Designing a minibinder for a Sulfodiicoccus acidiphilus kinase

The target was a serine/threonine protein kinase from Sulfodiicoccus acidiphilus, possibly a single domain of it. The site was a largely helical surface mixing hydrophobic and charged side chains.

Target sequence: MAPLRDFIFPHPYSEAEKELQEAGLAHLLSFGKVKLGGVNVIGKGKSGVVALTEDLNVVKIRRSDSPKRCLKFEARMQERAIGVAPRVLNYGCHFILMEYIKGRELMRTEGIDVIIQVLRAGFSLDQLEIEHREITRPWGNVLIGDKRAFIIDFEDARPSPSPTNFVRLFSAFRRSLLNASLHNKYI

Starting binder, 68 residues with two helices: MSEEEEKLLKRLAEYDKAFDAYEDDLKEFFEELQKGGGDEKSKKRKDKLFKQILKMAKKVPKIVKKKR

Here is the predicted structure of the unmutated complex.
Amino acid sequence: MAPLRDFIFPHPYSEAEKELQEAGLAHLLSFGKVKLGGVNVIGKGKSGVVALTEDLNVVKIRRSDSPKRCLKFEARMQERAIGVAPRVLNYGCHFILMEYIKGRELMRTEGIDVIIQVLRAGFSLDQLEIEHREITRPWGNVLIGDKRAFIIDFEDARPSPSPTNFVRLFSAFRRSLLNASLHNKYI
Amino acid sequence: MSEEEEKLLKRLAEYDKAFDAYEDDLKEFFEELQKGGGDEKSKKRKDKLFKQILKMAKKVPKIVKKKR
Repeated sequence: MAPLRDFIFPHPYSEAEKELQEAGLAHLLSFGKVKLGGVNVIGKGKSGVVALTEDLNVVKIRRSDSPKRCLKFEARMQERAIGVAPRVLNYGCHFILMEYIKGRELMRTEGIDVIIQVLRAGFSLDQLEIEHREITRPWGNVLIGDKRAFIIDFEDARPSPSPTNFVRLFSAFRRSLLNASLHNKYI
Repeated sequence: MSEEEEKLLKRLAEYDKAFDAYEDDLKEFFEELQKGGGDEKSKKRKDKLFKQILKMAKKVPKIVKKKR
């Protein structure tokens, strides 16, 4: 367990410290494979740091250098992705609190049953009229749980009357399997 | 849970049923792709399945109709 300040990256900023303390997130768990100075975190991306909370939930904390000034739009898009994304529990401009998905990241090569689970998630997201926009290379944006796949990282997501998530995922898996088949044939 | 969330969950159940209708075609496509067959019959089968799957992606109705 470590103080919140250790998770605010790359530089401290008072807006995040105040907002997360008011949300009851004054301390977080040092947990994950990614090192962040003196603590470990679950993930670190362009716009946020993802850490485990004391209640065993997940918080995305906006980076101080994020090009996006506020996470509320992302959180609303993720909330709208009900049944497809981790459930949003609370949020503000500088954080999104969500359920922890027990599972693993999507790998470059997967069995057909996993591929179908991911395609089901993308199909559902299309029907919810959300374009994810970062699913063409899906491997950083999909978690494989016990019974289903989850789509994550809605930072670029937008409403769309005709989203293309399923088609983009289908094309990505088709390319991945075709390339693996060709390599096996010539190796 | 809000009334809006309940409506969205009911729609997801409908989408799952629609996806279930195509799940076997998707599995067959990827199974055929994994076999790596280069012969004419295998290529035609993959092309047929690919076209059917793309039609599914385009034809799945927008269950939410415009109010206009």

All structures and changes in binding described here were computed, and none was measured. A script made each candidate by introducing replacements into the incumbent, the best binder so far.

1. The first candidate was Tyr15Phe/Phe19Ala/Gln34Lys/Val60Gly. Binder Phe19 had rested against target Ile116, Leu119, Arg120 and Phe123, and binder Tyr15 had hydrogen-bonded to the target's Gln127 backbone. Binder Gln34 touched target Ile112 and Leu177, and binder Val60 touched target Phe123 and Gln127. Predicted affinity was far lower. The hydrogen bond disappeared and the alanine only grazed target Arg120, so lost ring packing was a plausible cause.

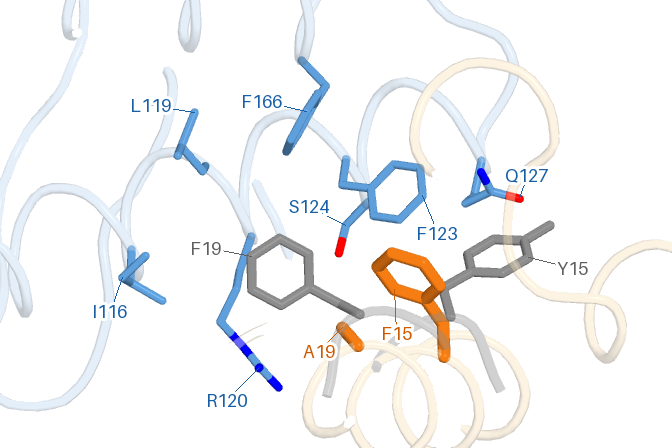
Tyr15Phe/Phe19Ala near target Arg120, Phe123 and Gln127, with old side chains gray, new ones orange and target residues blue. Only one of the repeated predictions is pictured each time, with dashes for its possible hydrogen bonds; only those that persist from model to model count as bonds in the text.

2. Next came Glu23Asn/Leu26Phe/Leu33Gln/Phe50Val. The glutamate had formed a salt bridge with target Arg120, and binder Leu26 had touched target Ile116, Phe166 and Phe170. Binder Leu33 and Phe50 both lay against target Arg174. This candidate ranked better and became the incumbent. Binder Phe26 reached target Leu119 while losing Phe170, and binder Gln33 hydrogen-bonded to the target's Arg174 backbone. Fuller hydrophobic packing may have outweighed the lost salt bridge, though no replacement was tested alone.

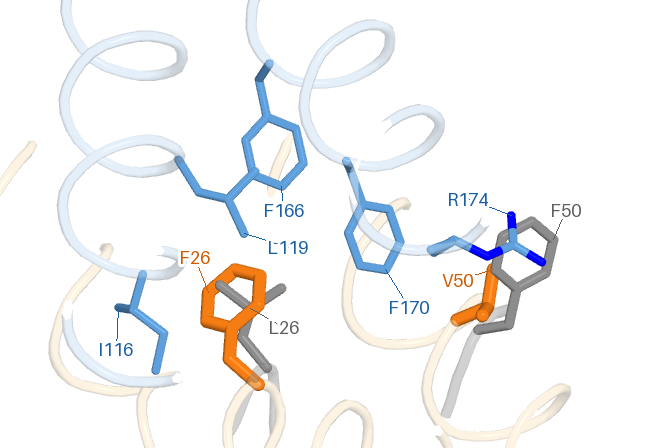
Leu26Phe/Phe50Val with target Ile116, Leu119, Phe166, Phe170 and Arg174.

3. Leu12Met/Phe19Tyr/Phe29Ala/Glu31Pro altered the first helix, where the old residues' partners included target Leu128, Phe123, Phe170 and Ile112, respectively. The calculation strongly disfavored it and could not place the binder reliably. A proline within a helix, a hydroxyl among hydrophobic neighbors and a missing ring could each have contributed.

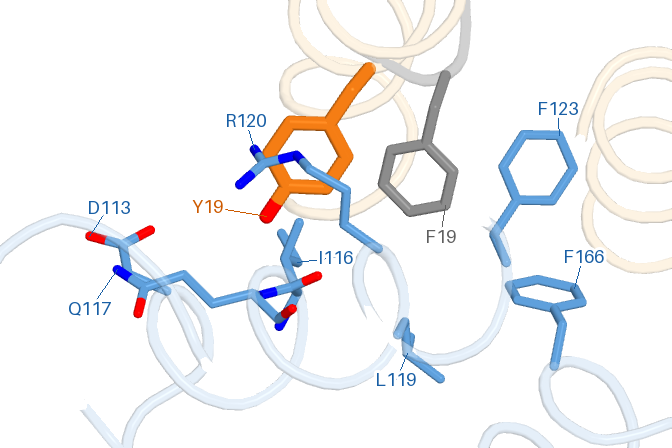
Phe19Tyr laid onto the incumbent's pose, near target Leu119, Arg120 and Phe123.

4. Phe19Thr/Asn23Gly/Leu54Ile/Val60Ala involved both helices. Binder Phe19 sat among target Leu119, Arg120, Phe123 and Phe166, while binder Asn23 only brushed the surface. The leucine touched target Phe170 and the valine target Phe123. The result was a far poorer predicted binder, with no dependable binding arrangement. Threonine probably could not fill the ring's space, and glycine may have loosened the helix.

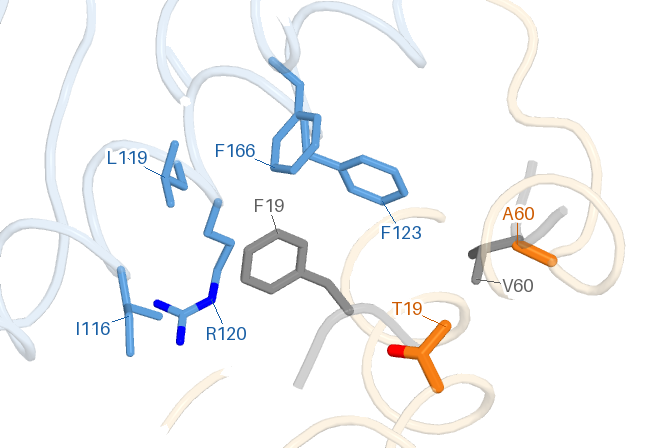
Phe19Thr/Val60Ala laid onto the incumbent's pose, near target Leu119, Phe123 and Phe166.

5. Phe19Leu/Val50Leu exchanged that same ring and a valine that touched target Phe170 and Arg174. It ranked far worse. Binder Leu19 kept target Arg120 and Phe123 but missed Leu119 and Phe166, while binder Leu50 kept only target Phe170. This suggested that position 19 needed reach as well as hydrophobicity.

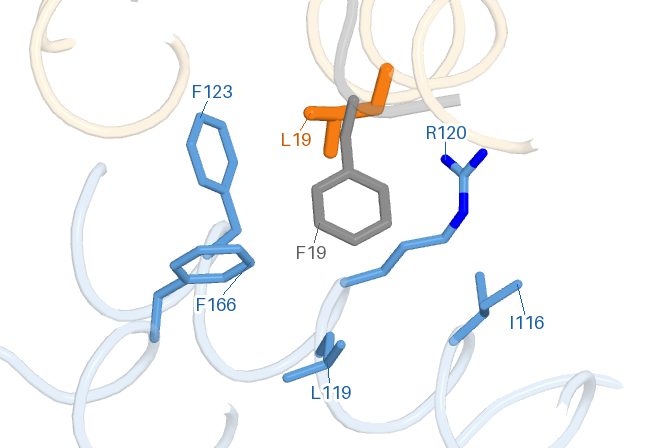
Phe19Leu with target Leu119, Arg120, Phe123 and Phe166.

6. In Gln33Ile/Val60Gly, the outgoing glutamine had hydrogen-bonded to the target's Arg174 backbone, and the valine had touched target Phe123. Predicted affinity was higher, and both replacements were carried forward. Binder Ile33 nestled against target Arg174, Leu177 and Leu178, while the glycine made no lasting contact. Binder Phe26 regained target Phe170, and the backbone of binder Asp39 hydrogen-bonded to target Arg174. A nonpolar side chain plausibly suited the leucine patch, although the glycine's share remained unknown.

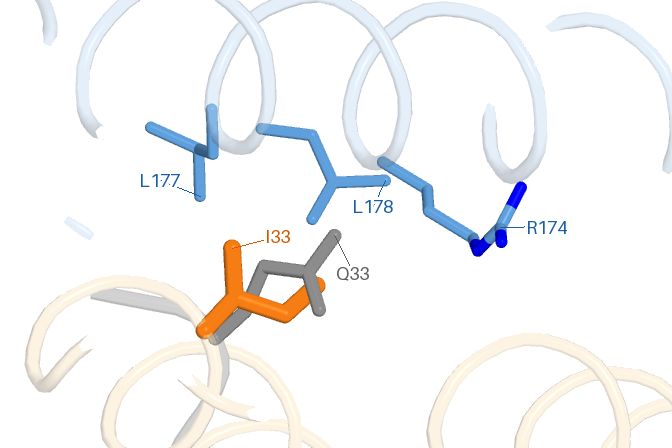
Gln33Ile with target Arg174, Leu177 and Leu178.

7. Val64Arg/Lys66Val changed residues near the binder's C-terminus, neither in regular contact with the target. It ranked about the same, and the incumbent stayed. A salt bridge appeared between binder Glu5 and target Arg87, but the new side chains also stayed off the interface, probably explaining the tie.

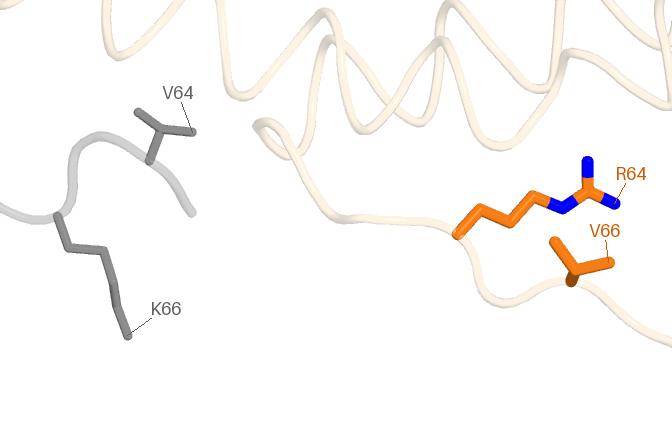
Val64Arg/Lys66Val with the old binder laid onto the new pose and no target residue near enough to draw.

8. Phe30Tyr/Met56Leu followed. Binder Phe30 had been surrounded by target Ile112, Ile115, Leu119, Phe170, Phe173 and Leu177, and the methionine had touched target Phe123. This candidate was inferior by the score. The binder shifted, and the tyrosine lost target Leu119, Phe170 and Phe173, although the leucine added target Phe166. The oily pocket likely accommodated a hydroxyl poorly.

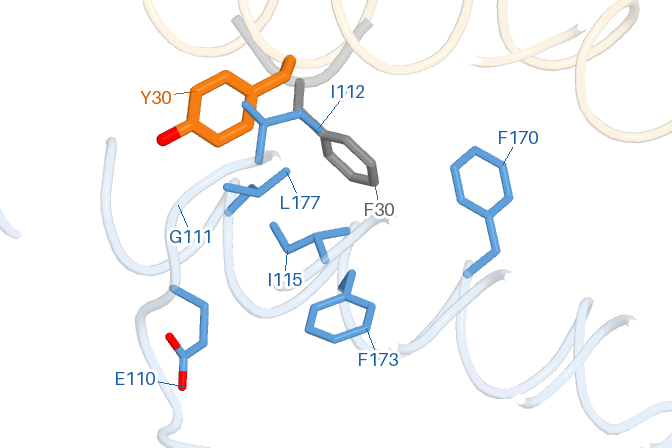
Phe30Tyr with target Ile112, Ile115, Phe170, Phe173 and Leu177.

9. In Tyr15Ile/Asp16Tyr/Phe19Arg/Phe29His, the outgoing rings had met target Phe123 or Phe170, among others. Binder Asp16 had a hydrogen bond to target Ser124 and a salt bridge to target Arg148. Predicted affinity was much lower, and the binder's placement was uncertain. Removing an acid and adding arginine near the target's arginines may have compounded the loss of aromatic packing.

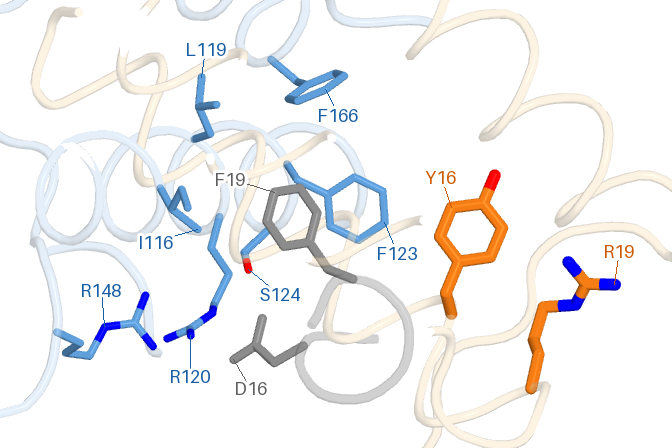
Asp16Tyr/Phe19Arg laid onto the incumbent's pose, near target Arg120, Phe123, Ser124 and Arg148.

10. Leu9Phe/Asp16His replaced the same aspartate and a leucine touching target Ile82. It ranked worse. The phenylalanine kept that contact, and the histidine hydrogen-bonded to target Arg120 and Ser124, but the salt bridge to target Arg148 was gone. Hydrogen bonds may have been an incomplete substitute for negative charge.

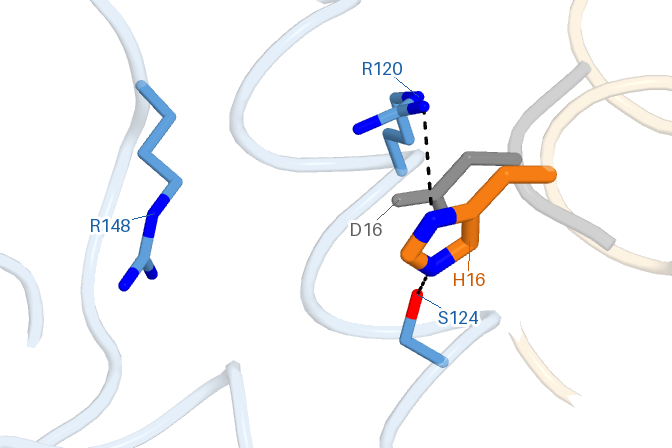
Asp16His with target Arg120, Ser124 and Arg148.

11. Asp16Thr/Phe26Val/Lys27Leu/Asp39Trp changed the binder's salt-bridge partners for target Arg148, Asp113 and Arg174, plus the ring contacting target Ile116, Leu119, Phe166 and Phe170. It was heavily disfavored by the calculation. No trustworthy complex emerged, perhaps because charge pairing and hydrophobic bulk were removed together.

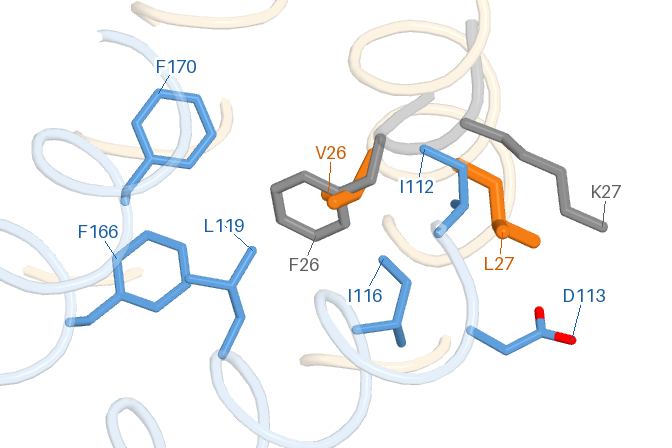
Phe26Val/Lys27Leu with target Asp113, Ile116, Leu119 and Phe166.

12. Phe19Ala/Lys43Gln replaced the ring beside target Leu119 and Phe123 and a lysine lying against target Arg174. This was a much poorer predicted binder, lacking a reliable docked position. As with earlier candidates altered at position 19, the missing phenylalanine was the likeliest explanation.

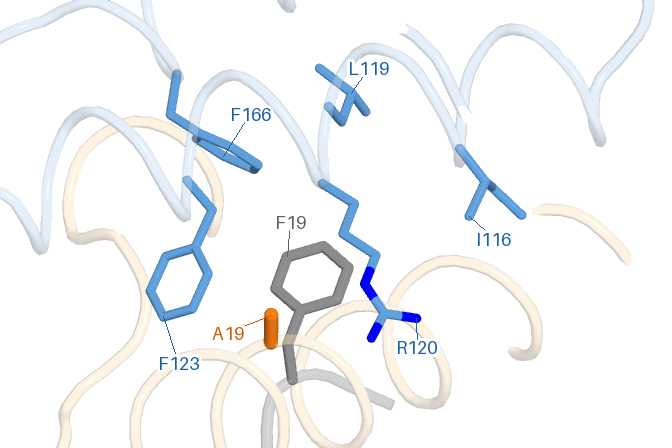
Phe19Ala with target Leu119, Arg120, Phe123 and Phe166.

13. Tyr22Phe/Val64Arg involved residues with no persistent target contact. It ranked far worse, and the binding geometry was unresolved. The contacts did not explain this. Val64Arg had appeared in a neutral candidate, which cast suspicion on Tyr22Phe without isolating it.

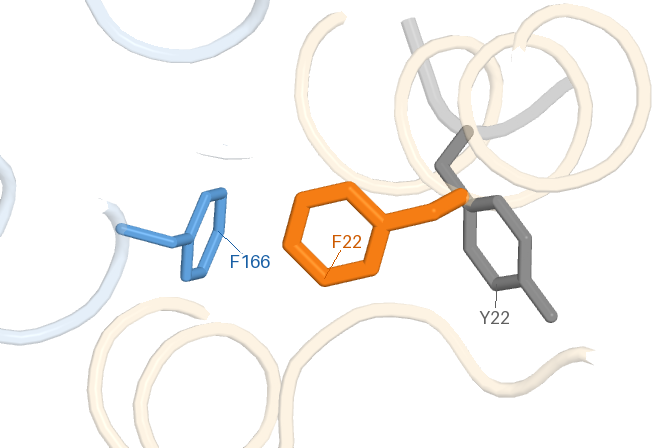
Tyr22Phe with target Phe166.

14. In Lys27Gln/Asp39Glu/Leu49His/Ile53Leu, the old charged residues had paired with target Asp113 and Arg174. The leucine had touched target Phe170, and the isoleucine target Phe123 and Phe166. By the score, it was greatly inferior. The binder moved, both salt bridges vanished, and binder Leu53 now met target Phe170, Leu177 and Leu178. Lost charge pairs and a polar histidine at a hydrophobic contact may have unsettled the fit.

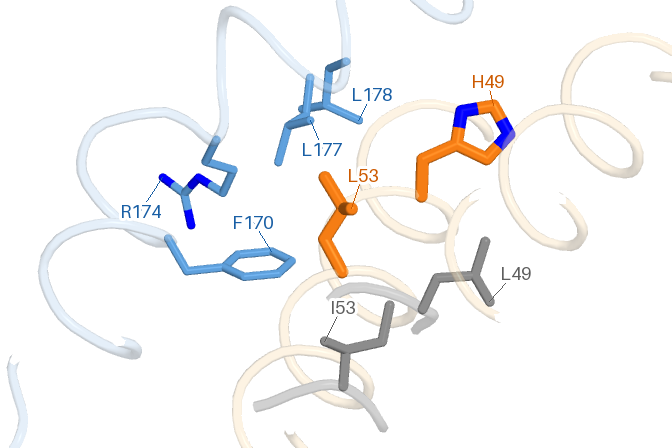
Leu49His/Ile53Leu near target Phe170, Leu177 and Leu178, with the old binder laid onto the new pose.

15. Leu12Met/Phe30Trp changed a leucine touching target Leu128 and the ring in the pocket around target Ile115 and Phe173. Predicted affinity fell sharply, and the binder could not be positioned with confidence. Tryptophan may have been too bulky, although Leu12Met had also appeared in another strongly disfavored candidate.

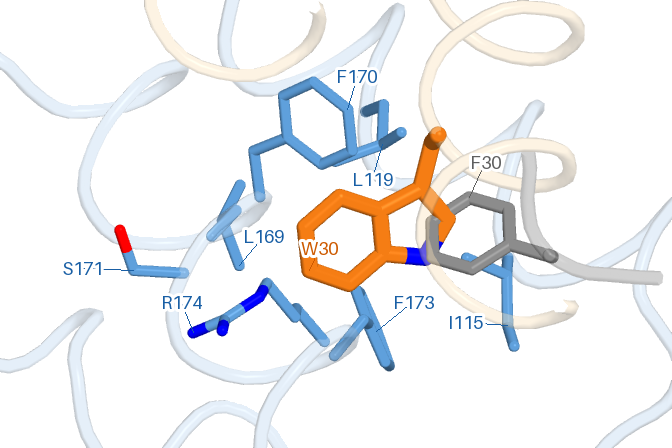
Phe30Trp laid onto the incumbent's pose, near target Ile115, Leu119, Phe170 and Phe173.

The best design was candidate 6, carrying Glu23Asn/Leu26Phe/Leu33Ile/Phe50Val/Val60Gly relative to the start. It ranked far better than the starting binder, and its interface was predicted with confidence.

Final sequence: MSEEEEKLLKRLAEYDKAFDAYNDDFKEFFEEIQKGGGDEKSKKRKDKLVKQILKMAKKGPKIVKKKR

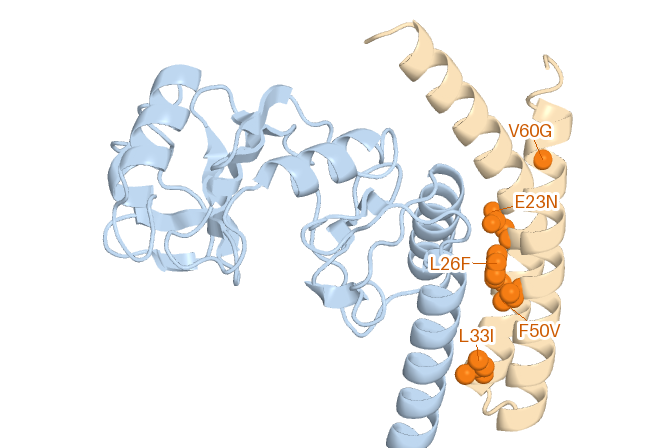
The final complex, with the target pale blue, the binder pale orange and side chains that differ from the start as orange spheres.

The predictions favored a hydrophobic stripe along the binder's first helix. Binder Phe19 and Phe26 covered target Leu119 and Phe166, binder Phe30 filled the pocket by target Ile115 and Phe173, and binder Ile33 met target Leu177 and Leu178. From the second helix, binder Leu49, Val50 and Ile53 added aliphatic contacts with the target's phenylalanines. Around this core, the favored design paired binder Asp16, Asp20, Lys27 and Asp39 with target Arg148, Arg120, Asp113 and Arg174, respectively.

Because replacements always came in groups, advice about single positions remained an inference. The calculations argued most consistently against replacing binder Phe19, and also against a larger or more polar ring at position 30, giving up the charge pairs at positions 16, 27 and 39, and assuming that a residue without target contacts, such as binder Tyr22, was free to change.